A binder for this site on a DUF4440 domain-containing protein faced a mixed chemical problem: a helix displayed hydrophobic side chains among charged ones, with a strand running alongside. Burying hydrocarbon is usually favorable, but a polar group that loses its water needs a new partner.

Target sequence: MKIETVIDAEIELLTAIKKSDVLALETILHDDLLFNMPDGQTITKEFDLQSYRSGKMKIDFLEATDQIVNIIESAAVVAVAVSLKGSYDNNPINGVFKYIRVWKKIGKNLKVIAGSCVQLA

Starting nanobody sequence: QLQLVESGGGLVQAGGSLRLSCTASGSVFNMGWFRQGPGKEREFVAYINLFLGSKYYADSVKGRFTISRDNAKNTLYLQMNSLKSEDTAVYYCAAKNTPYASAPYVWGKGTRVTVSS

Co-folded model of the target and the binder:
């Protein structure tokens, strides 16, 4: 697995998030995904998708910086800072968030199988 | 059909600087630079996503290379500072006009950079 394959997958994911592209997200996220939110809540794929399906999630600005990619056989561990401006149900969600995401190659595709997020000050 | 034309390569002393340019003939979504050194496989150098504005760098070039874009000229730049002999390579511009990770890159013909000690 080459680093640019992981970078392209990350770009596709973040693009789908910014566009609320539920069909792309369904393809990119693994069915058994577990993700830790900044508040400590663990969510599943279906819970995550509902925020986009409902139309309540709106992202006006999304920029990734400081990406680190470690490739471990068929898996990739990504650390990345994401600057976000937007709203959920008309409540602002603005900040810089530090993610860990784990990608796994399943067949010919990379899927997100795990992740966590903390908010930086 | 999307076409990419690179320029700015040349011979430079170690510690020196060069700026590479890549002009695209059409719309792009991702643009970046790869390089191939003597006897090596082509490797990622730097990348910019035009929709998000995000920039990505290989570890070997972080802090020395800066990617930037002039949207009016549809031109990508790579500012290469503090050049080392291991930066000697043919530098290729690469781009996609779709967000899909599986889509193939369109490649330029390359521009040669030689860093002498």
């Amino acid at each position: 697995m080459k680093i640019e394959t992981v970078i392209d997958a990350e770009i596709e994911l973040l693009t789908a998030i910014k566009k609320s592209d539920v069909l792309a997200l369904e393809t990119i996220l693994h069915d058994d995904l577990l993700f830790n939110m900044p508040d400590g809540q663990t969510i599943t794929k279906e819970f995550d998708l509902q925020s986009y399906r409902s139309g309540k999630m709106k992202i006006d600005f999304l920029e990734a910086t400081d990406q680190i990619v470690n490739i471990i056989e068929s898996a990739a561990v990504v650390a990345v800072a994401v600057s976000l401006k937007g709203s959920y149900d008309n409540n602002p969600i603005n900040g810089v968030f530090k993610y860990i995401r784990v990608w796994k190659k399943i067949g010919k595709n990379l899927k997100v199988i795990a992740g966590s997020c903390v908010q930086l000050a | 059909q999307l076409q990419l034309v690179e320029s700015g390569g040349g011979l430079v002393q170690a510690g020196g600087s060069l700026r590479l340019s890549c002009t695209a003939s059409g719309s792009v979504f991702n643009m970046g630079w790869f390089r191939q050194g003597p006897g090596k496989e082509r490797e990622f150098v730097a990348y910019i996503n035009l929709f998000l504005g995000s920039k990505y760098y290989a570890d070997s070039v972080k802090g020395r290379f800066t990617i930037s874009r002039d949207n009016a000229k549809n031109t990508l730049y790579l500012q290469m500072n503090s050049l080392k002999s291991e930066d000697t390579a043919v530098y290729y511009c690469a781009a996609k006009n779709t967000p899909y990770a599986s889509a193939p890159y369109v490649w330029g013909k390359g521009t040669r950079v030689t860093v002498s000690s």

Numbering is sequential along each chain and follows no antibody scheme. Every structure and outcome here was computed, and none was measured in a laboratory. Each variant carried substitutions in the parent, the best nanobody so far, and was discarded unless it became the new parent.

## Variant 1: N30A

N30A shortened Asn30, which lay against the target's Ile11. The predicted effect was neutral. Ala30 made no lasting contact, but binder Phe29 now reached that isoleucine, perhaps compensating for the loss.

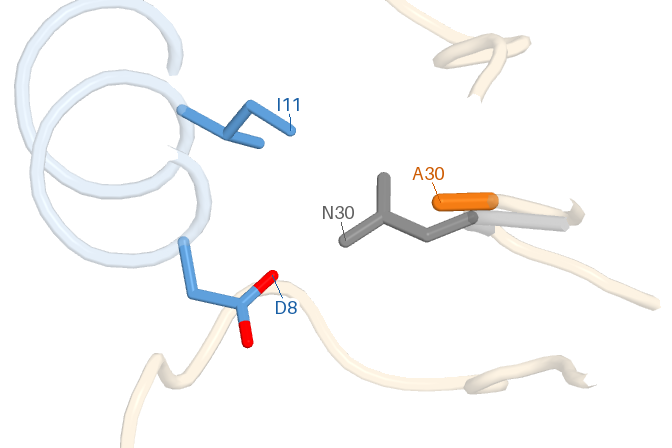
N30A beside target Asp8 and Ile11, with the old side chain gray, the new one orange and target residues blue. Throughout, dashed lines are the polar contacts of just the one model drawn; only those that persist from model to model count as bonds in the text.

## Variant 2: L52M and A101K

L52M replaced a leucine touching target Leu14, Lys18 and Leu62, and A101K an alanine against target Asp8 and Glu12. The variant scored far below the parent. Met52 touched only target Leu14 and Thr15, while Lys101 formed a salt bridge with Glu12. Ordering two flexible side chains may have cost more than the bridge returned.

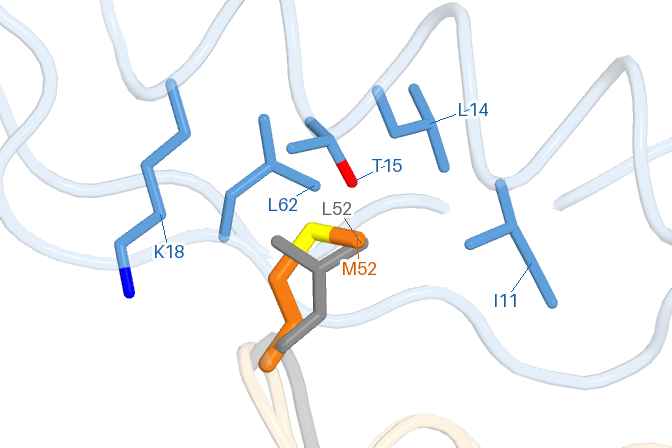
L52M with target Ile11, Leu14, Thr15, Lys18 and Leu62.

## Variant 3: Y100R

Y100R replaced a tyrosine that only grazed target Glu12. The variant was superior by the score and became the parent. Arg100 hardly touched the target either, but binder Tyr47 gained a hydrogen bond to target Asp8, and Pro99 met target Thr15. Binder Ala101 lost its backbone hydrogen bond to Glu12. Longer-range attraction to the helix's acidic residues may have helped, since the arginine's own contacts offered no explanation.

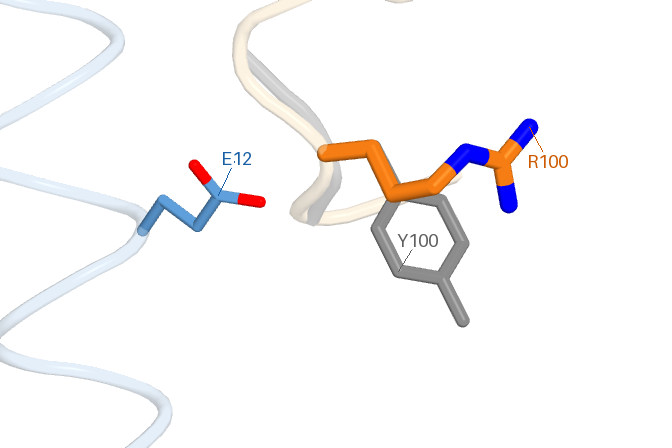
Y100R near target Glu12.

## Variant 4: Y56R and R100H

Y56R removed a ring resting on target Ile7, Ile11 and Gln67, while R100H replaced the arginine near target Glu12. The predicted effect was strongly negative. Arg56 hydrogen-bonded to Gln67 but left Ile11, and His100 stayed peripheral. The hydrogen bonds from Tyr47 to target Asp8 and from Ser54 to target Ala64 disappeared. Poorer hydrophobic cover and lost charge at position 100 could both have contributed.

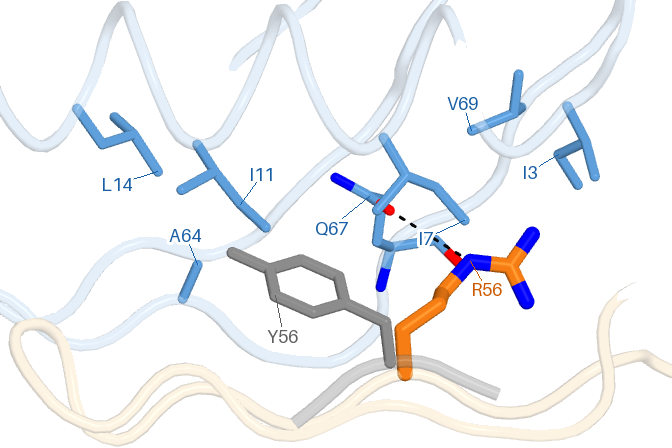
Y56R with target Ile7, Ile11, Gln67 and their neighbors.

## Variant 5: N49V

N49V exchanged an amide against target Ile11 for a branched hydrocarbon. The variant scored about level with the parent. Val49 kept the contact and binder Leu52 joined it, but Asn30 lost Ile11 and Leu52 lost target Lys18, so gains and losses probably canceled.

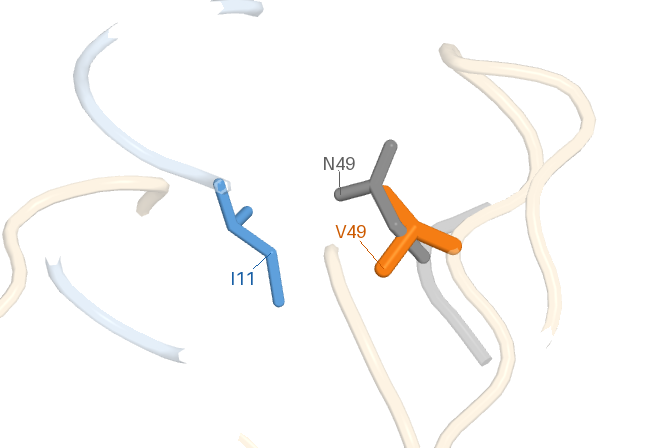
N49V beside target Ile11.

## Variant 6: N30F

N30F put a ring in place of the other asparagine on target Ile11. It was computed to be unfavorable. Phe30 touched Ile11, but binder Tyr47 and Asn49 no longer did, suggesting that in this setting the ring displaced its neighbors.

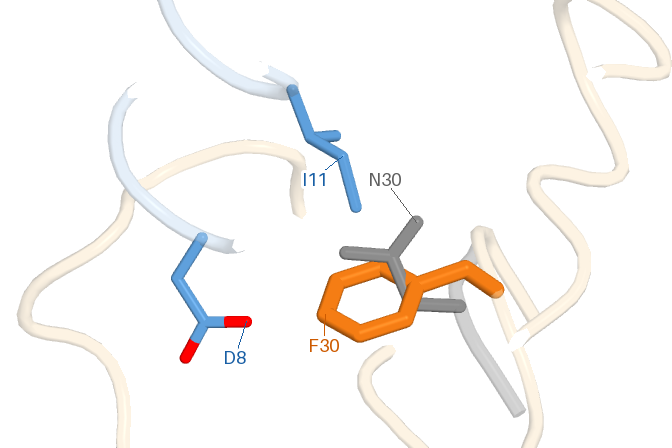
N30F with target Asp8 and Ile11.

## Variant 7: N49I and F51Q

N49I changed an asparagine on target Ile11, and F51Q a phenylalanine spanning target Thr15, Lys18 and Lys19. The pair was far inferior by the score. Ile49 held Ile11, but Gln51 made only a backbone hydrogen bond to Lys18. Lysine's long hydrocarbon stem suits an aromatic partner, so losing the ring was a plausible cause, although Ile49 may have shared the blame.

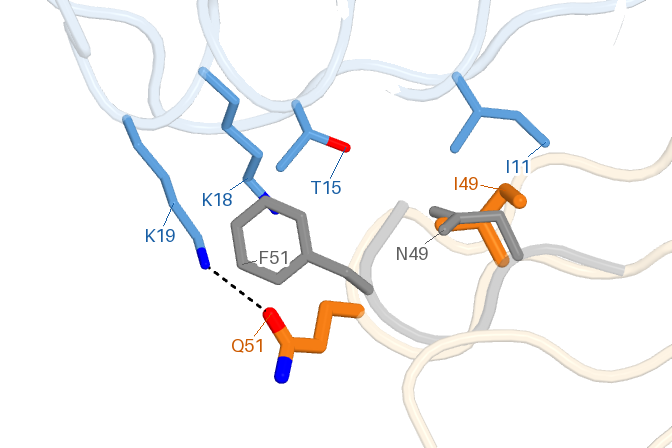
F51Q and N49I with target Ile11, Thr15, Lys18 and Lys19.

## Variant 8: A101K

A101K, now alone, lengthened the alanine against target Asp8 and Glu12. It scored below the parent. Lys101 nevertheless reached target Ala9 and made both a salt bridge and a backbone hydrogen bond to Glu12. Added contacts need not be a net gain: dehydrating and immobilizing the lysine probably outweighed them.

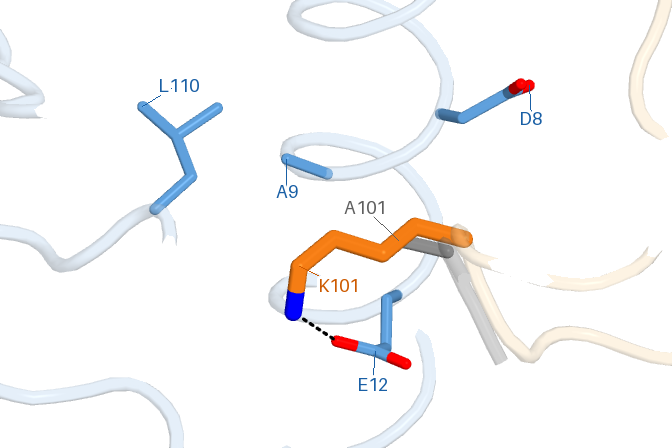
A101K with target Asp8, Ala9, Glu12 and Leu110.

## Variant 9: S54T

S54T added a methyl group to a serine that touched target Ala64 and hydrogen-bonded to its backbone. The score was essentially unchanged. Thr54 kept the packing without the bond, suggesting that this bond was dispensable or that the methyl made up for it.

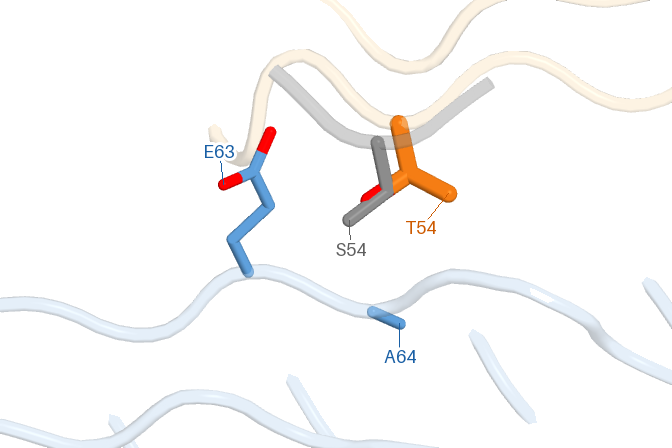
S54T beside target Glu63 and Ala64.

## Variant 10: N30H and P99Q

N30H altered an asparagine on target Ile11, and P99Q the proline on target Thr15. Together they were computed to be highly unfavorable. His30 and Gln99 retained those contacts, and Gln99 added a hydrogen bond to target Lys19, while Leu52 left target Leu62. These shifts hardly explained so large a drop, which may have reflected a looser loop or a polar ring against hydrocarbon.

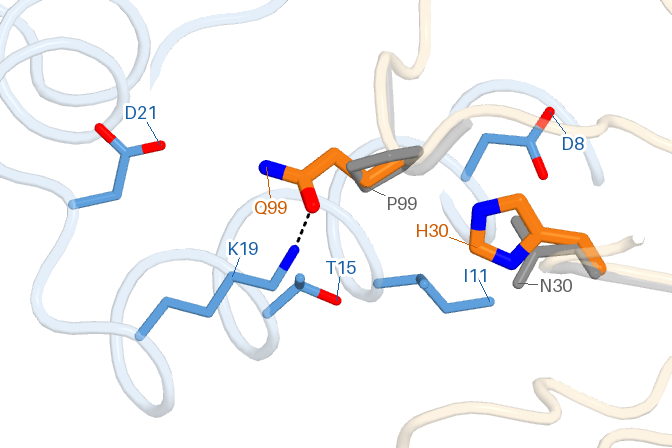
P99Q and N30H with target Asp8, Ile11, Thr15, Lys19 and Asp21.

## Variant 11: L52P and G53Y

L52P replaced the leucine on target Leu14, Lys18 and Leu62, and G53Y a glycine that just brushed target Glu63. The predicted effect was negative. Pro52 traded Lys18 for target Thr15, while Tyr53 lay on Glu63 and made a backbone-to-backbone hydrogen bond with target Ala64. However, Phe51 left Thr15, Asn30 left target Ile11, and Tyr47 lost its bond to target Asp8. A reshaped loop may have engaged the strand at the helix's expense.

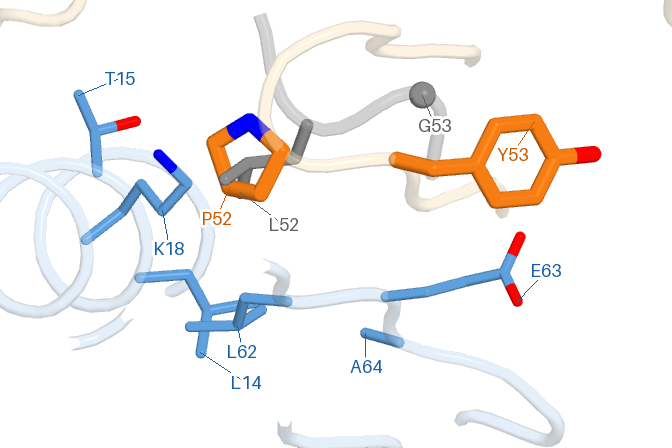
L52P and G53Y with target Leu14, Thr15, Lys18, Leu62, Glu63 and Ala64.

## Variant 12: N30F and N49V

N30F and N49V replaced both asparagines on target Ile11 at once. The variant scored above the parent and took its place. Both new side chains touched Ile11, and binder Tyr47 stayed there while also settling against target Asp8. Phe51 gained a backbone hydrogen bond to target Lys18, although Leu52 lost Lys18 and target Leu62.

On the same parent, N49V alone had been neutral and N30F unfavorable, so the benefit required the pair. Phenylalanine probably formed a continuous hydrophobic patch with valine that it could not form with asparagine.

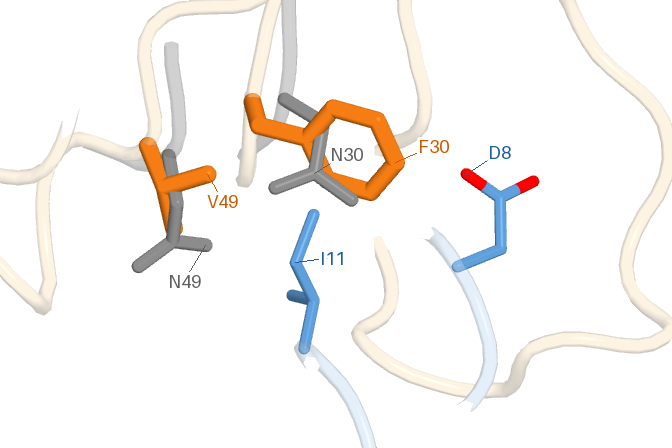
N30F and N49V with target Asp8 and Ile11.

## Variant 13: F51W and S54H

F51W enlarged the ring on target Thr15, Lys18 and Lys19, and S54H replaced the serine bonded to target Ala64. The variant scored far below the parent. Both new rings touched the same partners, but the hydrogen bonds to Lys18 and Ala64 were gone. Since Thr54 had shed the latter bond without penalty, excess bulk at either position was a likelier cause than that loss.

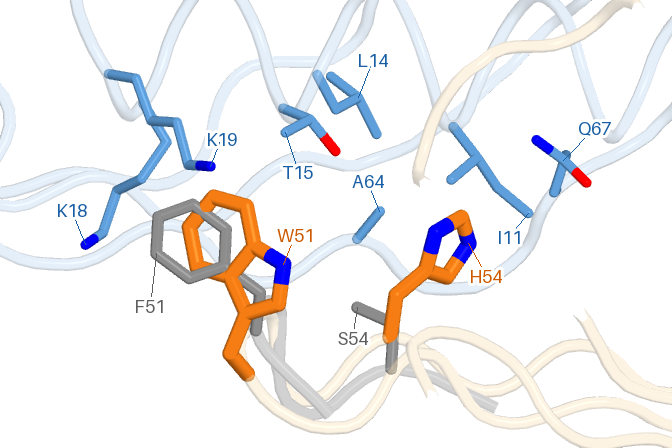
F51W and S54H with target Thr15, Lys18, Lys19, Ala64 and their neighbors.

## Variant 14: F29T and V49L

F29T removed a ring from target Thr15, and V49L lengthened the valine on target Ile11. The predicted effect was strongly negative. The nanobody could not be placed reliably on the target, so no contacts could be interpreted. Lost aromatic packing and crowding beside binder Phe30 remained only possibilities.

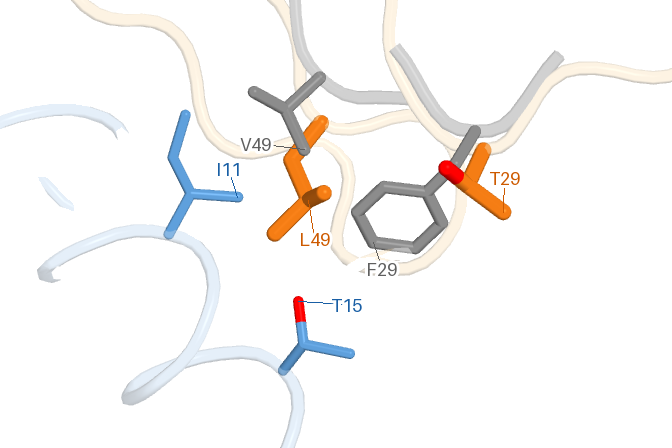
V49L and F29T with target Ile11 and Thr15.

## Variant 15: G53N and Y105R

G53N gave a side chain to the glycine skimming target Glu63, and Y105R replaced a tyrosine hydrogen-bonded to target Asp8. The pair was computed to be favorable and was carried forward. Asn53 lay against target Phe61 and Glu63 and hydrogen-bonded to the backbone of target Leu62. Arg105 formed a salt bridge with Asp8 and touched target Glu4, while binder Leu52 regained Leu62. The bond to the strand, the charge pairing or both could have accounted for the gain.

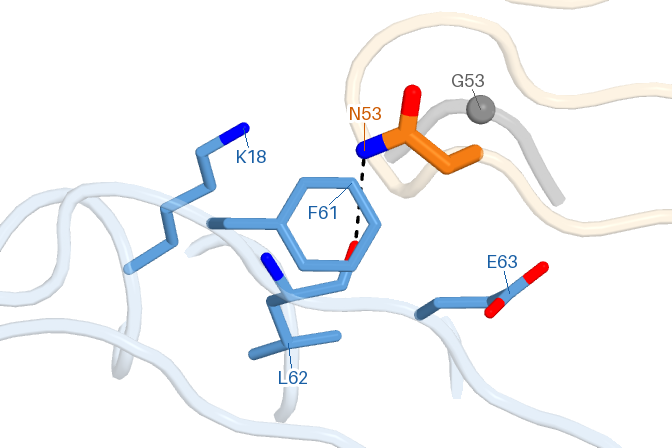
G53N with target Lys18, Phe61, Leu62 and Glu63.

## Variant 16: N53I

N53I replaced the amide that touched target Phe61 and Glu63 and bonded to target Leu62. The variant was inferior by the score. Ile53 preserved the packing but lost the hydrogen bond, suggesting that this stretch of backbone favored a polar partner.

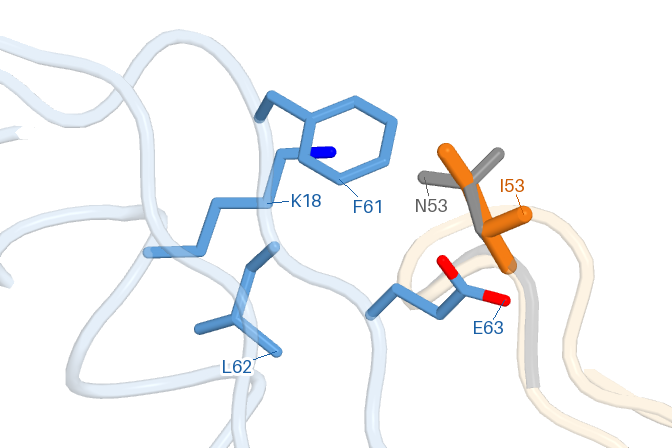
N53I with target Lys18, Phe61, Leu62 and Glu63.

## What the predictions favored

Variant 15 was the best design overall, carrying N30F, N49V, G53N, Y100R and Y105R. It scored far above the start, and its interface was predicted with confidence.

Final nanobody sequence: QLQLVESGGGLVQAGGSLRLSCTASGSVFFMGWFRQGPGKEREFVAYIVLFLNSKYYADSVKGRFTISRDNAKNTLYLQMNSLKSEDTAVYYCAAKNTPRASAPRVWGKGTRVTVSS

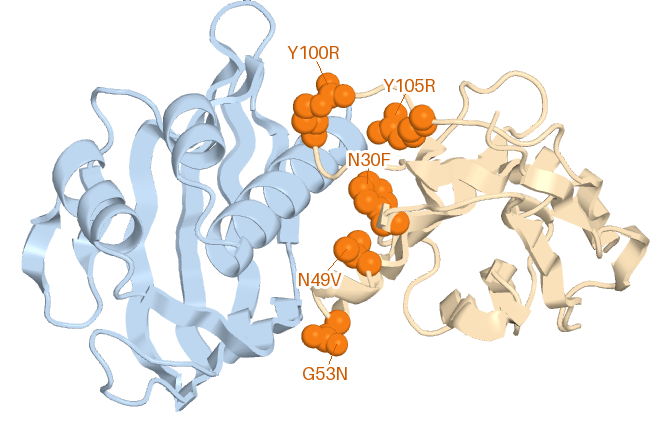
The final complex, with the target pale blue, the binder pale orange and side chains differing from the start as orange spheres.

The predictions favored a hydrophobic center over target Ile7, Ile11 and Leu14, built from binder Phe30, Tyr47, Val49, Leu52 and Tyr56, with Phe30 and Val49 introduced together. Farther along the helix, binder Phe29, Phe51 and Pro99 covered target Thr15, and Phe51 extended over the neighboring lysines.

Around that center, the favored design paired binder Lys96 and Arg105 with target Asp8 and placed Arg100 loosely near target Glu12. It kept alanine at binder position 101 and met the strand with a hydrogen-bonding amide at 53 and a small side chain at 54.

The predictions argued against lysine at 101, isoleucine at 53 and Phe30 without its valine partner. Replacing binder Phe29, Phe51, Leu52, Tyr56 or Pro99 also looked risky, although that evidence came only from paired substitutions.